Student: The target is the sulfur carrier protein ThiS: MRIQLNGEPYELPDGQNVAHLLERLELVGRRVAVELNLDIVPRSQHAATALKDGDQVEVVHAIGGG
The starting antibody Fv is: VH: EVQLVQSGAEVKKPGSSVKVSCKASGGIFLDLLLSWVRQAPGQGLEWMGGIDTKYGETNYAQKFQGRVTITADESTSTAYMELSSLRSEDTAVYYCARLSDEDPALMDSWGQGTLVTVSS VL: NFMLTQPHSVSESPGKTVTISCTRSSGGGRIKAIYWYQQRPGSAPTTVIYRKDVRFSGVPDRFSGSIDSSSNSASLTISGLKTEDEADYYCQSFDSSVNSIVFGGGTKLTVL

Folding the sequences together gives this model.
């Protein structure tokens, strides 16, 4: 599937969720704010939140990062 | 449950600096995201910046960039906010607050506040 | 970079309904997740609503939040107004472009 990640096209396997995306970005264990289609995805919901084709995703560090 | 206890009130002269402490208890210090928010008398809340205690990384509001320094000391479980080049308009109550692990845009625990008065 | 604008004050009688608005500045993007805090005199703020419409633990269900995309605003609604609801109310959002927290100017609620 193809999503928009931080304003850019990004490809990932069909059926993956927000937690899978964070693993692919090497952000496991980092404190991140995830917005899916303009809504915050709480940390406890990352693994329960499936991604679909055309989703608008923003992932940023909550504090710090670059 | 995380508890945040701040240092006591301070009276400062213009041009000096202030360093406010925020001691955390009831949790694991390196798991905390901490923010600093101030409130001038009769005015609203103003975000100043924050720190990720695990990595020592900071963000500062653009208004305070260059004047604020936020630090953390794991050995004492204490965060600090230092504001330099003080002016009378810096008179405010300064709060530390924890950002939620679940939702890092949410401030879910607040310190009691520290009054800083800047007067000649 | 955006601003959140709230009315300076609102007032209403006990038992009635009040709505406090929070408008995101034009050119600053679309209204999104909004957090609401209550501050009683002499106290630190406490959380009322997070992520636009979710009540924080212990908050009565007479408090509710909503988003209106057409006016680019959020609202905090308090029904069955009680004298204990008299406080200052702040909206807040997160600016992901600069990893910053933005507060509204605050609204003083008077219960008459």
């Amino acid at each position: 599937m193809r999503i928009q990640l931080n304003g850019e096209p990004y490809e990932l396997p069909d059926g993956q969720n927000v937690a899978h995306l964070l693993e692919r970005l090497e952000l496991v264990g980092r404190r991140v704010a995830v917005e899916l289609n303009l809504d915050i995805v709480p940390r406890s919901q990352h693994a329960a939140t499936a991604l679909k084709d055309g989703d608008q995703v923003e992932v940023v560090h909550a504090i710090g990062g670059g | 449950e995380v508890q945040l206890v701040q240092s006591g009130a301070e009276v400062k002269k213009p041009g000096s600096s202030v360093k406010v402490s925020c001691k955390a208890s009831g949790g694991i210090f390196l798991d905390l995201l901490l923010s600093w928010v101030r409130q001038a008398p009769g005015q609203g809340l103003e975000w100043m910046g924050g720190i990720d205690t695990k990595y020592g990384e900071t963000n500062y509001a653009q208004k305070f960039q260059g004047r604020v320094t936020i630090t953390a000391d794991e050995s004492t479980s204490t965060a600090y906010m230092e504001l330099s080049s003080l002016r009378s308009e810096d008179t405010a109550v300064y709060y530390c607050a924890r950002l939620s692990d679940e939702d890092p845009a949410l401030m879910d625990s607040w310190g009691q506040g520290t009054l800083v008065t800047v007067s000649s | 970079n955006f601003m959140l604008t709230q009315p300076h004050s609102v007032s209403e009688s006990p038992g009635k309904t009040v709505t406090i608005s929070c408008t995101r500045s034009s050119g600053g993007g679309r209204i999104k997740a909004i957090y609401w805090y209550q501050q009683r005199p002499g106290s630190a703020p406490t959380t009322v609503i997070y992520r636009k419409d979710v009540r924080f633990s212990g908050v009565p269900d007479r408090f509710s939040g909503s988003i209106d995309s057409s006016s680019n605003s959020a609202s905090l609604t308090i029904s069955g107004l009680k004298t204990e609801d008299e406080a200052d109310y702040y909206c807040q959002s997160f600016d992901s472009s600069v990893n910053s927290i933005v507060f509204g100017g605050g609204t003083k609620l008077t219960v008459l």

Tutor: All structures and binding effects here are computed predictions; none comes from a laboratory measurement.

Student: Numbering sequentially along each chain, with H: for heavy, L: for light and no prefix for ThiS, the first replacement is H:A105Y. The alanine has no steady target contact. True or false: predicted binding changes very little.

Tutor: False; it improves, and this mutant becomes the parent sequence. H:Tyr105 rests against Ala33 and Ile40, probably covering a hydrophobic patch that alanine cannot reach.

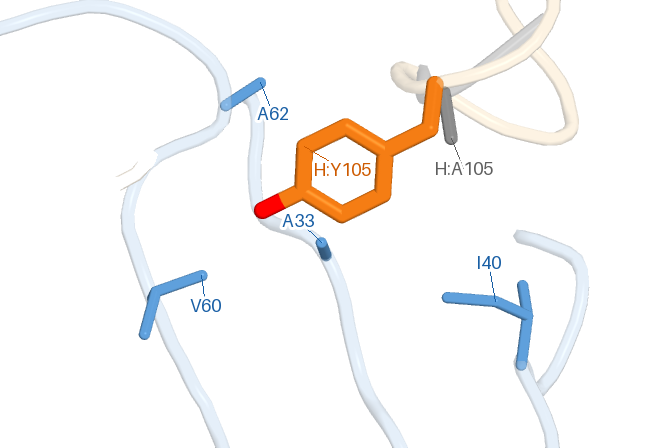
H:A105Y near Ala33, Ile40, Val60 and Ala62, with the old side chain gray, the new one orange and target residues blue. These views use one predicted model apiece and draw its polar contacts as dashes; the text goes by what most predictions agree on, which may be fewer bonds.

Student: H:Glu102 lies against Ser44 and hydrogen-bonds to its side chain and to the backbone of Arg43 and Ser44. Might H:E102H be expected to bind more poorly?

Tutor: Yes, poorer binding is expected, so glutamate stays. Histidine keeps only the backbone-to-backbone bond with Arg43. It likely cannot replace a carboxylate accepting hydrogen bonds from this helical stretch.

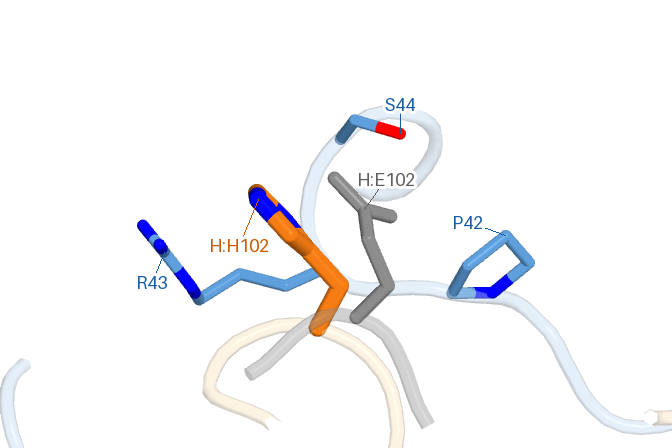
H:E102H beside target Pro42, Arg43 and Ser44.

Student: Which direction does predicted affinity move when H:E102W replaces that same glutamate?

Tutor: Sharply downward, so the mutant is dropped. Tryptophan cannot be placed reliably, leaving its contacts unknown, though losing the carboxylate is a plausible cause.

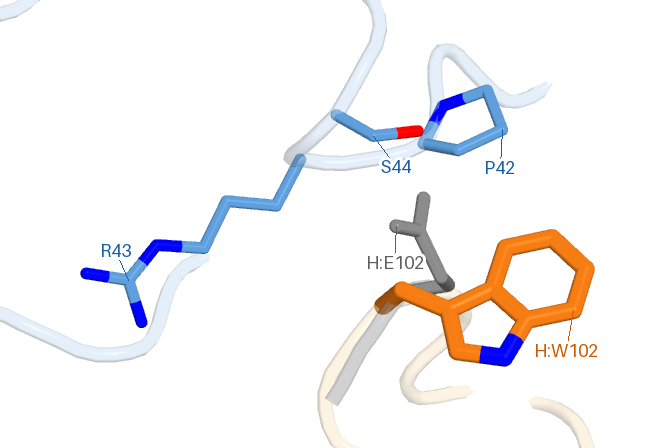
H:E102W with target Pro42, Arg43 and Ser44.

Student: L:Phe94 touches Glu35 and Ile40. Does L:F94M retain, exceed or fall short of the parent sequence's modelled binding?

Tutor: It retains it, but is not carried forward. Methionine still meets Ile40, which suggests that another hydrophobic side chain can serve here.

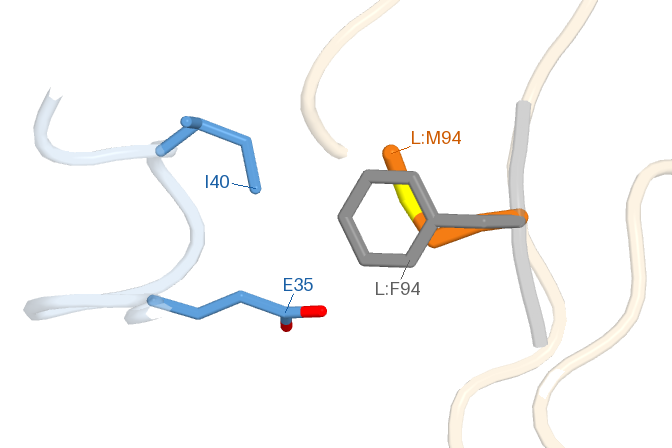
L:F94M beside target Glu35 and Ile40.

Student: L:Asn99 hydrogen-bonds to the backbone of His61, Ala62 and Gly64. Is the antibody a worse binder after L:N99R?

Tutor: No, it is predicted to bind better, and arginine joins the parent sequence. It bonds only to the Gly64 backbone, but H:Glu57 now touches Gly64 and bonds to the Gly65 backbone, while H:Asn59 bonds to that of Ala62. The longer side chain may let the target's tail settle against the heavy chain.

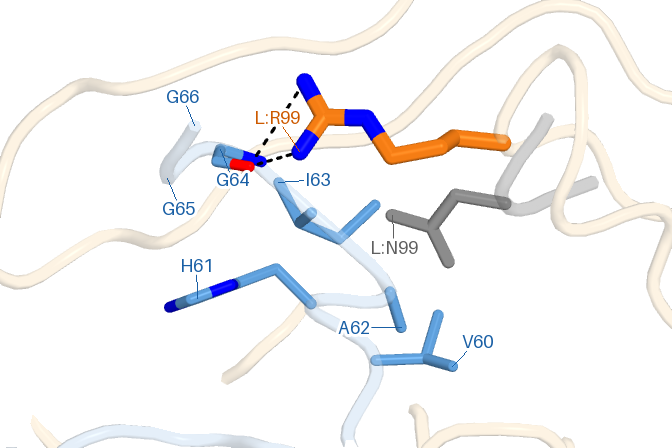
L:N99R alongside target residues Val60 through Gly66.

Student: H:Tyr105 now contacts Ala33, Glu35, Ile40 and Ala62, and hydrogen-bonds to Glu35. True or false: H:Y105L changes computed binding very little.

Tutor: True, and tyrosine stays. Leucine touches only Ala33, while L:Lys32 and L:Ser96 gain polar contacts with Glu58. Those may compensate, or hydrophobic bulk beyond alanine may be what chiefly matters.

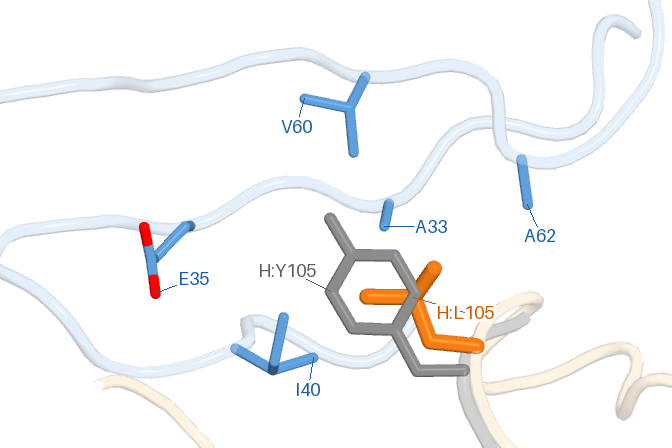
H:Y105L among target Ala33, Glu35, Ile40, Val60 and Ala62.

Student: H:Leu106 makes no lasting contact with ThiS. Might H:L106M be expected to weaken binding?

Tutor: No; binding should be similar, and leucine remains. Methionine does not engage the target either, which probably explains the indifference.

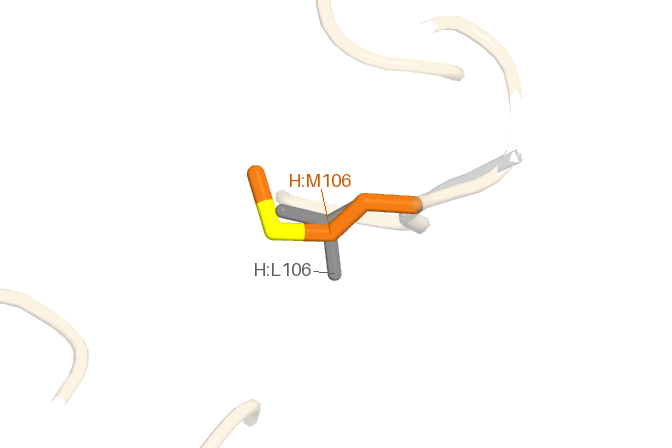
H:L106M, with no target residue close enough to be drawn.

Student: H:Asp101 forms a salt bridge with Arg31. Which way does affinity move with H:D101T?

Tutor: In the prediction it stays put, so aspartate is kept. Threonine loses the bridge and merely grazes Arg43. Perhaps that charge pair barely repays the cost of shedding water.

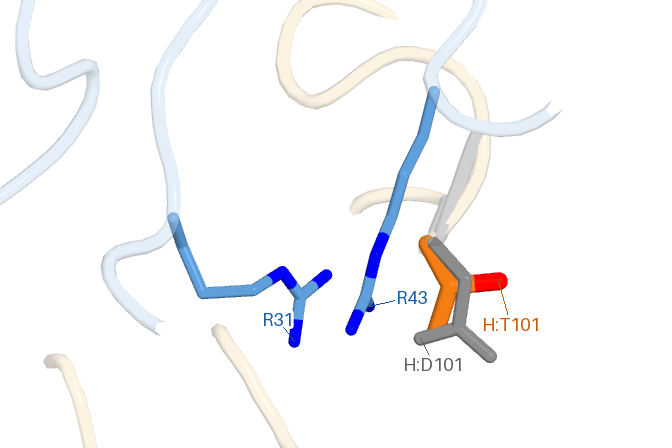
H:D101T near target Arg31 and Arg43.

Student: H:Pro104 nestles against Val32, Ala33 and Ala62. Does H:P104L match, exceed or fall short of the parent sequence?

Tutor: Its predicted binding falls short, so proline stays. Leucine keeps Val32 and Ala33 but trades Ala62 for Arg31, which also gains a salt bridge with H:Asp52. Proline's compact, rigid ring probably holds CDR-H3 in a shape that suits this surface.

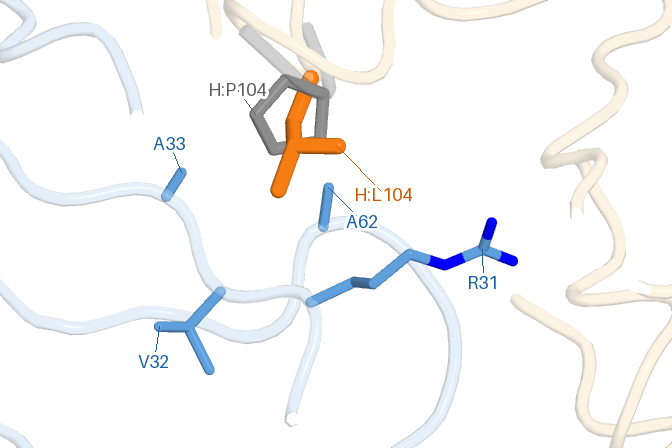
H:P104L with target Arg31, Val32, Ala33 and Ala62.

Student: H:Asn59 touches Ile63 and hydrogen-bonds to the backbone of Ala62 and Gly64. Is the H:N59W mutant a worse binder?

Tutor: Yes, it is predicted to bind far worse and is discarded. Tryptophan lies against Ile63 and Gly64 without those bonds. H:Tyr105 and L:Phe94 also lose Ala62, and H:Pro104 loses Val32. The large ring seems to displace a tail that the small amide holds by its backbone.

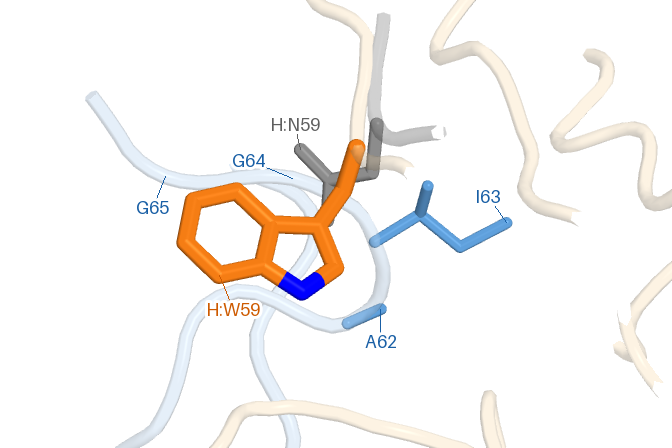
H:N59W beside target Ala62, Ile63, Gly64 and Gly65.

Student: H:Glu102 currently touches Pro42 and Ser44 and bonds with Arg43 and Ser44. True or false: H:E102R changes modelled binding very little.

Tutor: False; it deteriorates greatly, and glutamate remains. Arginine only brushes Pro42, and the hydrogen bonds vanish. Repulsion from Arg43 may contribute, but histidine and tryptophan also fare badly, pointing to the missing carboxylate as the shared problem.

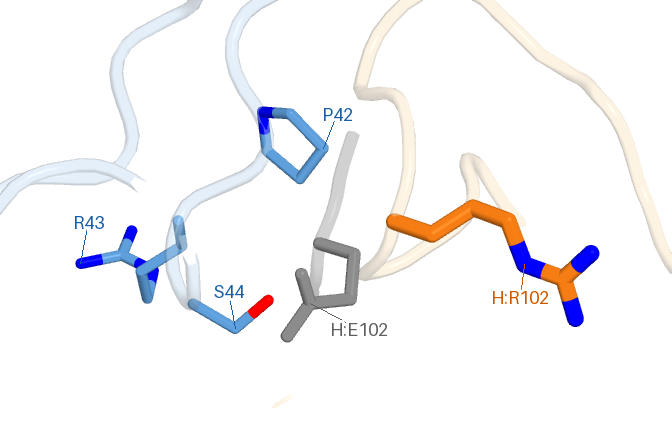
H:E102R near target Pro42, Arg43 and Ser44.

Student: L:Arg99 bonds to the Gly64 backbone. Might L:R99Q be expected to bind more poorly?

Tutor: No; similar binding is expected, and arginine stays. Glutamine bonds to the backbone of His61 and Gly64, although H:Glu57 loses its Gly65 bond and H:Tyr105 its Ala62 contact. Positive charge therefore looks unnecessary here.

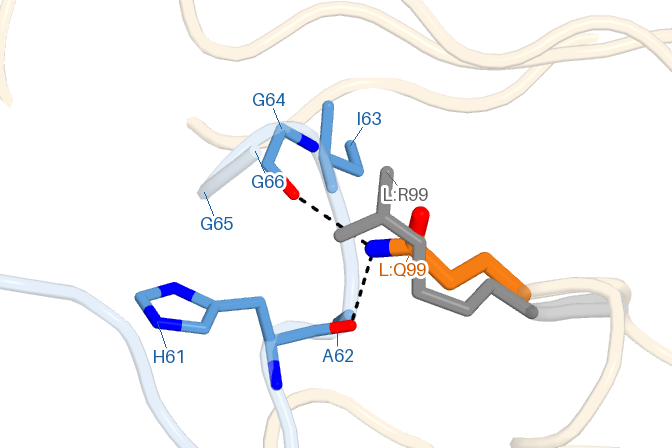
L:R99Q alongside target residues His61 through Gly66.

Student: L:Ile101 has no consistent contact with the target. Where does predicted affinity go with L:I101F?

Tutor: Upward, and this mutant becomes the parent sequence. L:Phe101 reaches Ala62, so its ring probably fills space beside the tail that isoleucine leaves open.

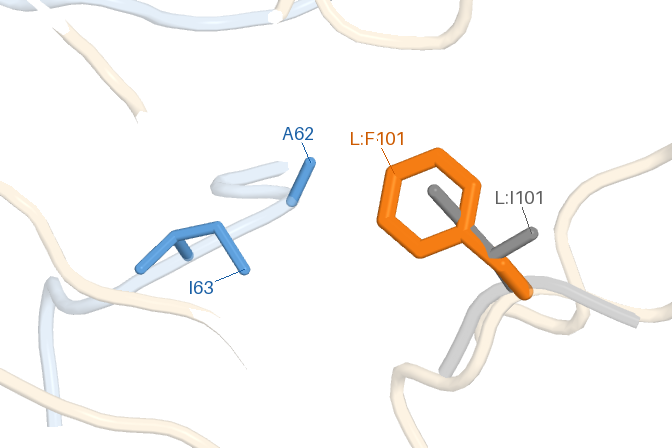
L:I101F beside target Ala62 and Ile63.

Student: L:Arg99 now bonds to the backbone of His61 and Gly64. Does L:R99K retain, exceed or fall short of the parent sequence's computed binding?

Tutor: It retains it, and arginine is kept. Lysine leans on His61 and bonds to the Gly64 backbone. Arginine, glutamine and lysine are all hydrogen-bond donors longer than asparagine, so reach may be what counts.

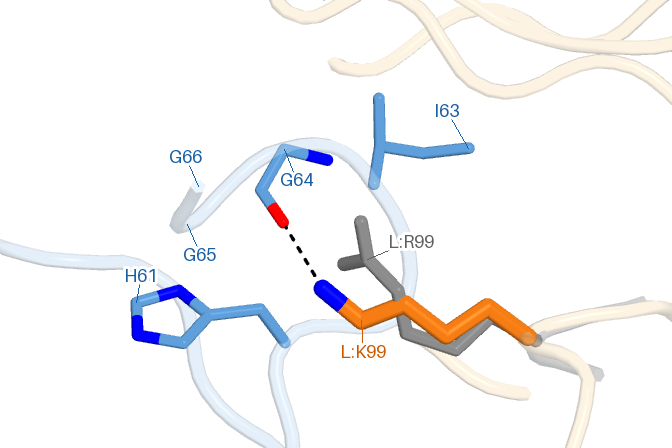
L:R99K with target His61 and Ile63 through Gly66.

Student: H:Asp31 hydrogen-bonds through its backbone to the target's Arg31. Is the antibody a worse binder after H:D31P?

Tutor: No, it is predicted to bind about the same, and aspartate stays. Proline hardly reaches Arg31, and L:Ala33 loses contact with Ile40, suggesting that neither interaction contributes much.

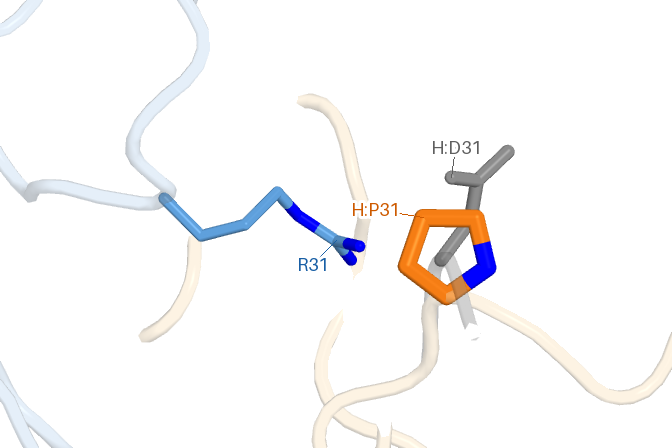
H:D31P near target Arg31.

Student: Which design comes out best overall?

Tutor: The one carrying H:A105Y, L:N99R and L:I101F. Its interface is confidently modelled, and it is predicted to bind far better than the start: VH: EVQLVQSGAEVKKPGSSVKVSCKASGGIFLDLLLSWVRQAPGQGLEWMGGIDTKYGETNYAQKFQGRVTITADESTSTAYMELSSLRSEDTAVYYCARLSDEDPYLMDSWGQGTLVTVSS VL: NFMLTQPHSVSESPGKTVTISCTRSSGGGRIKAIYWYQQRPGSAPTTVIYRKDVRFSGVPDRFSGSIDSSSNSASLTISGLKTEDEADYYCQSFDSSVRSFVFGGGTKLTVL

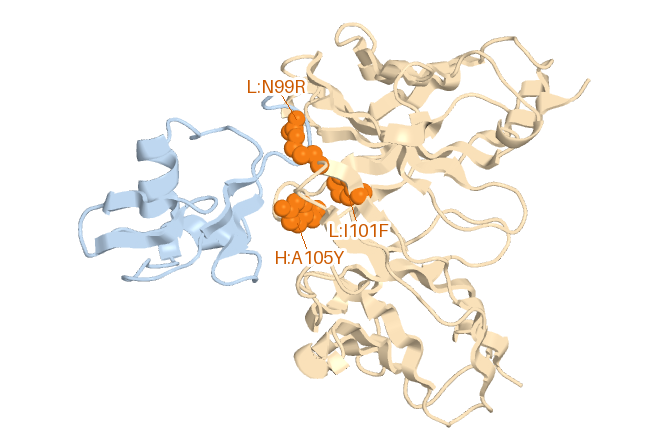
The whole final complex, with the target pale blue, the binder pale orange and the side chains that differ from the start as orange spheres.

Student: What does ThiS want from a binder, then?

Tutor: The predictions favor glutamate at H:102 to hydrogen-bond with Arg43 and Ser44. Over the patch around Ala33 and Ile40, they favor proline at H:104 and a sizeable side chain, tyrosine or leucine, at H:105. Along the tail, they favor a small amide at H:59 and a long donor at L:99 to engage the exposed backbone, with phenylalanine at L:101 against Ala62.

Positions H:31, H:101, H:106 and L:94 tolerate the replacements tried, without predicted gain. What the predictions warn against is giving up the carboxylate at H:102, or putting bulk in place of H:Asn59 or H:Pro104.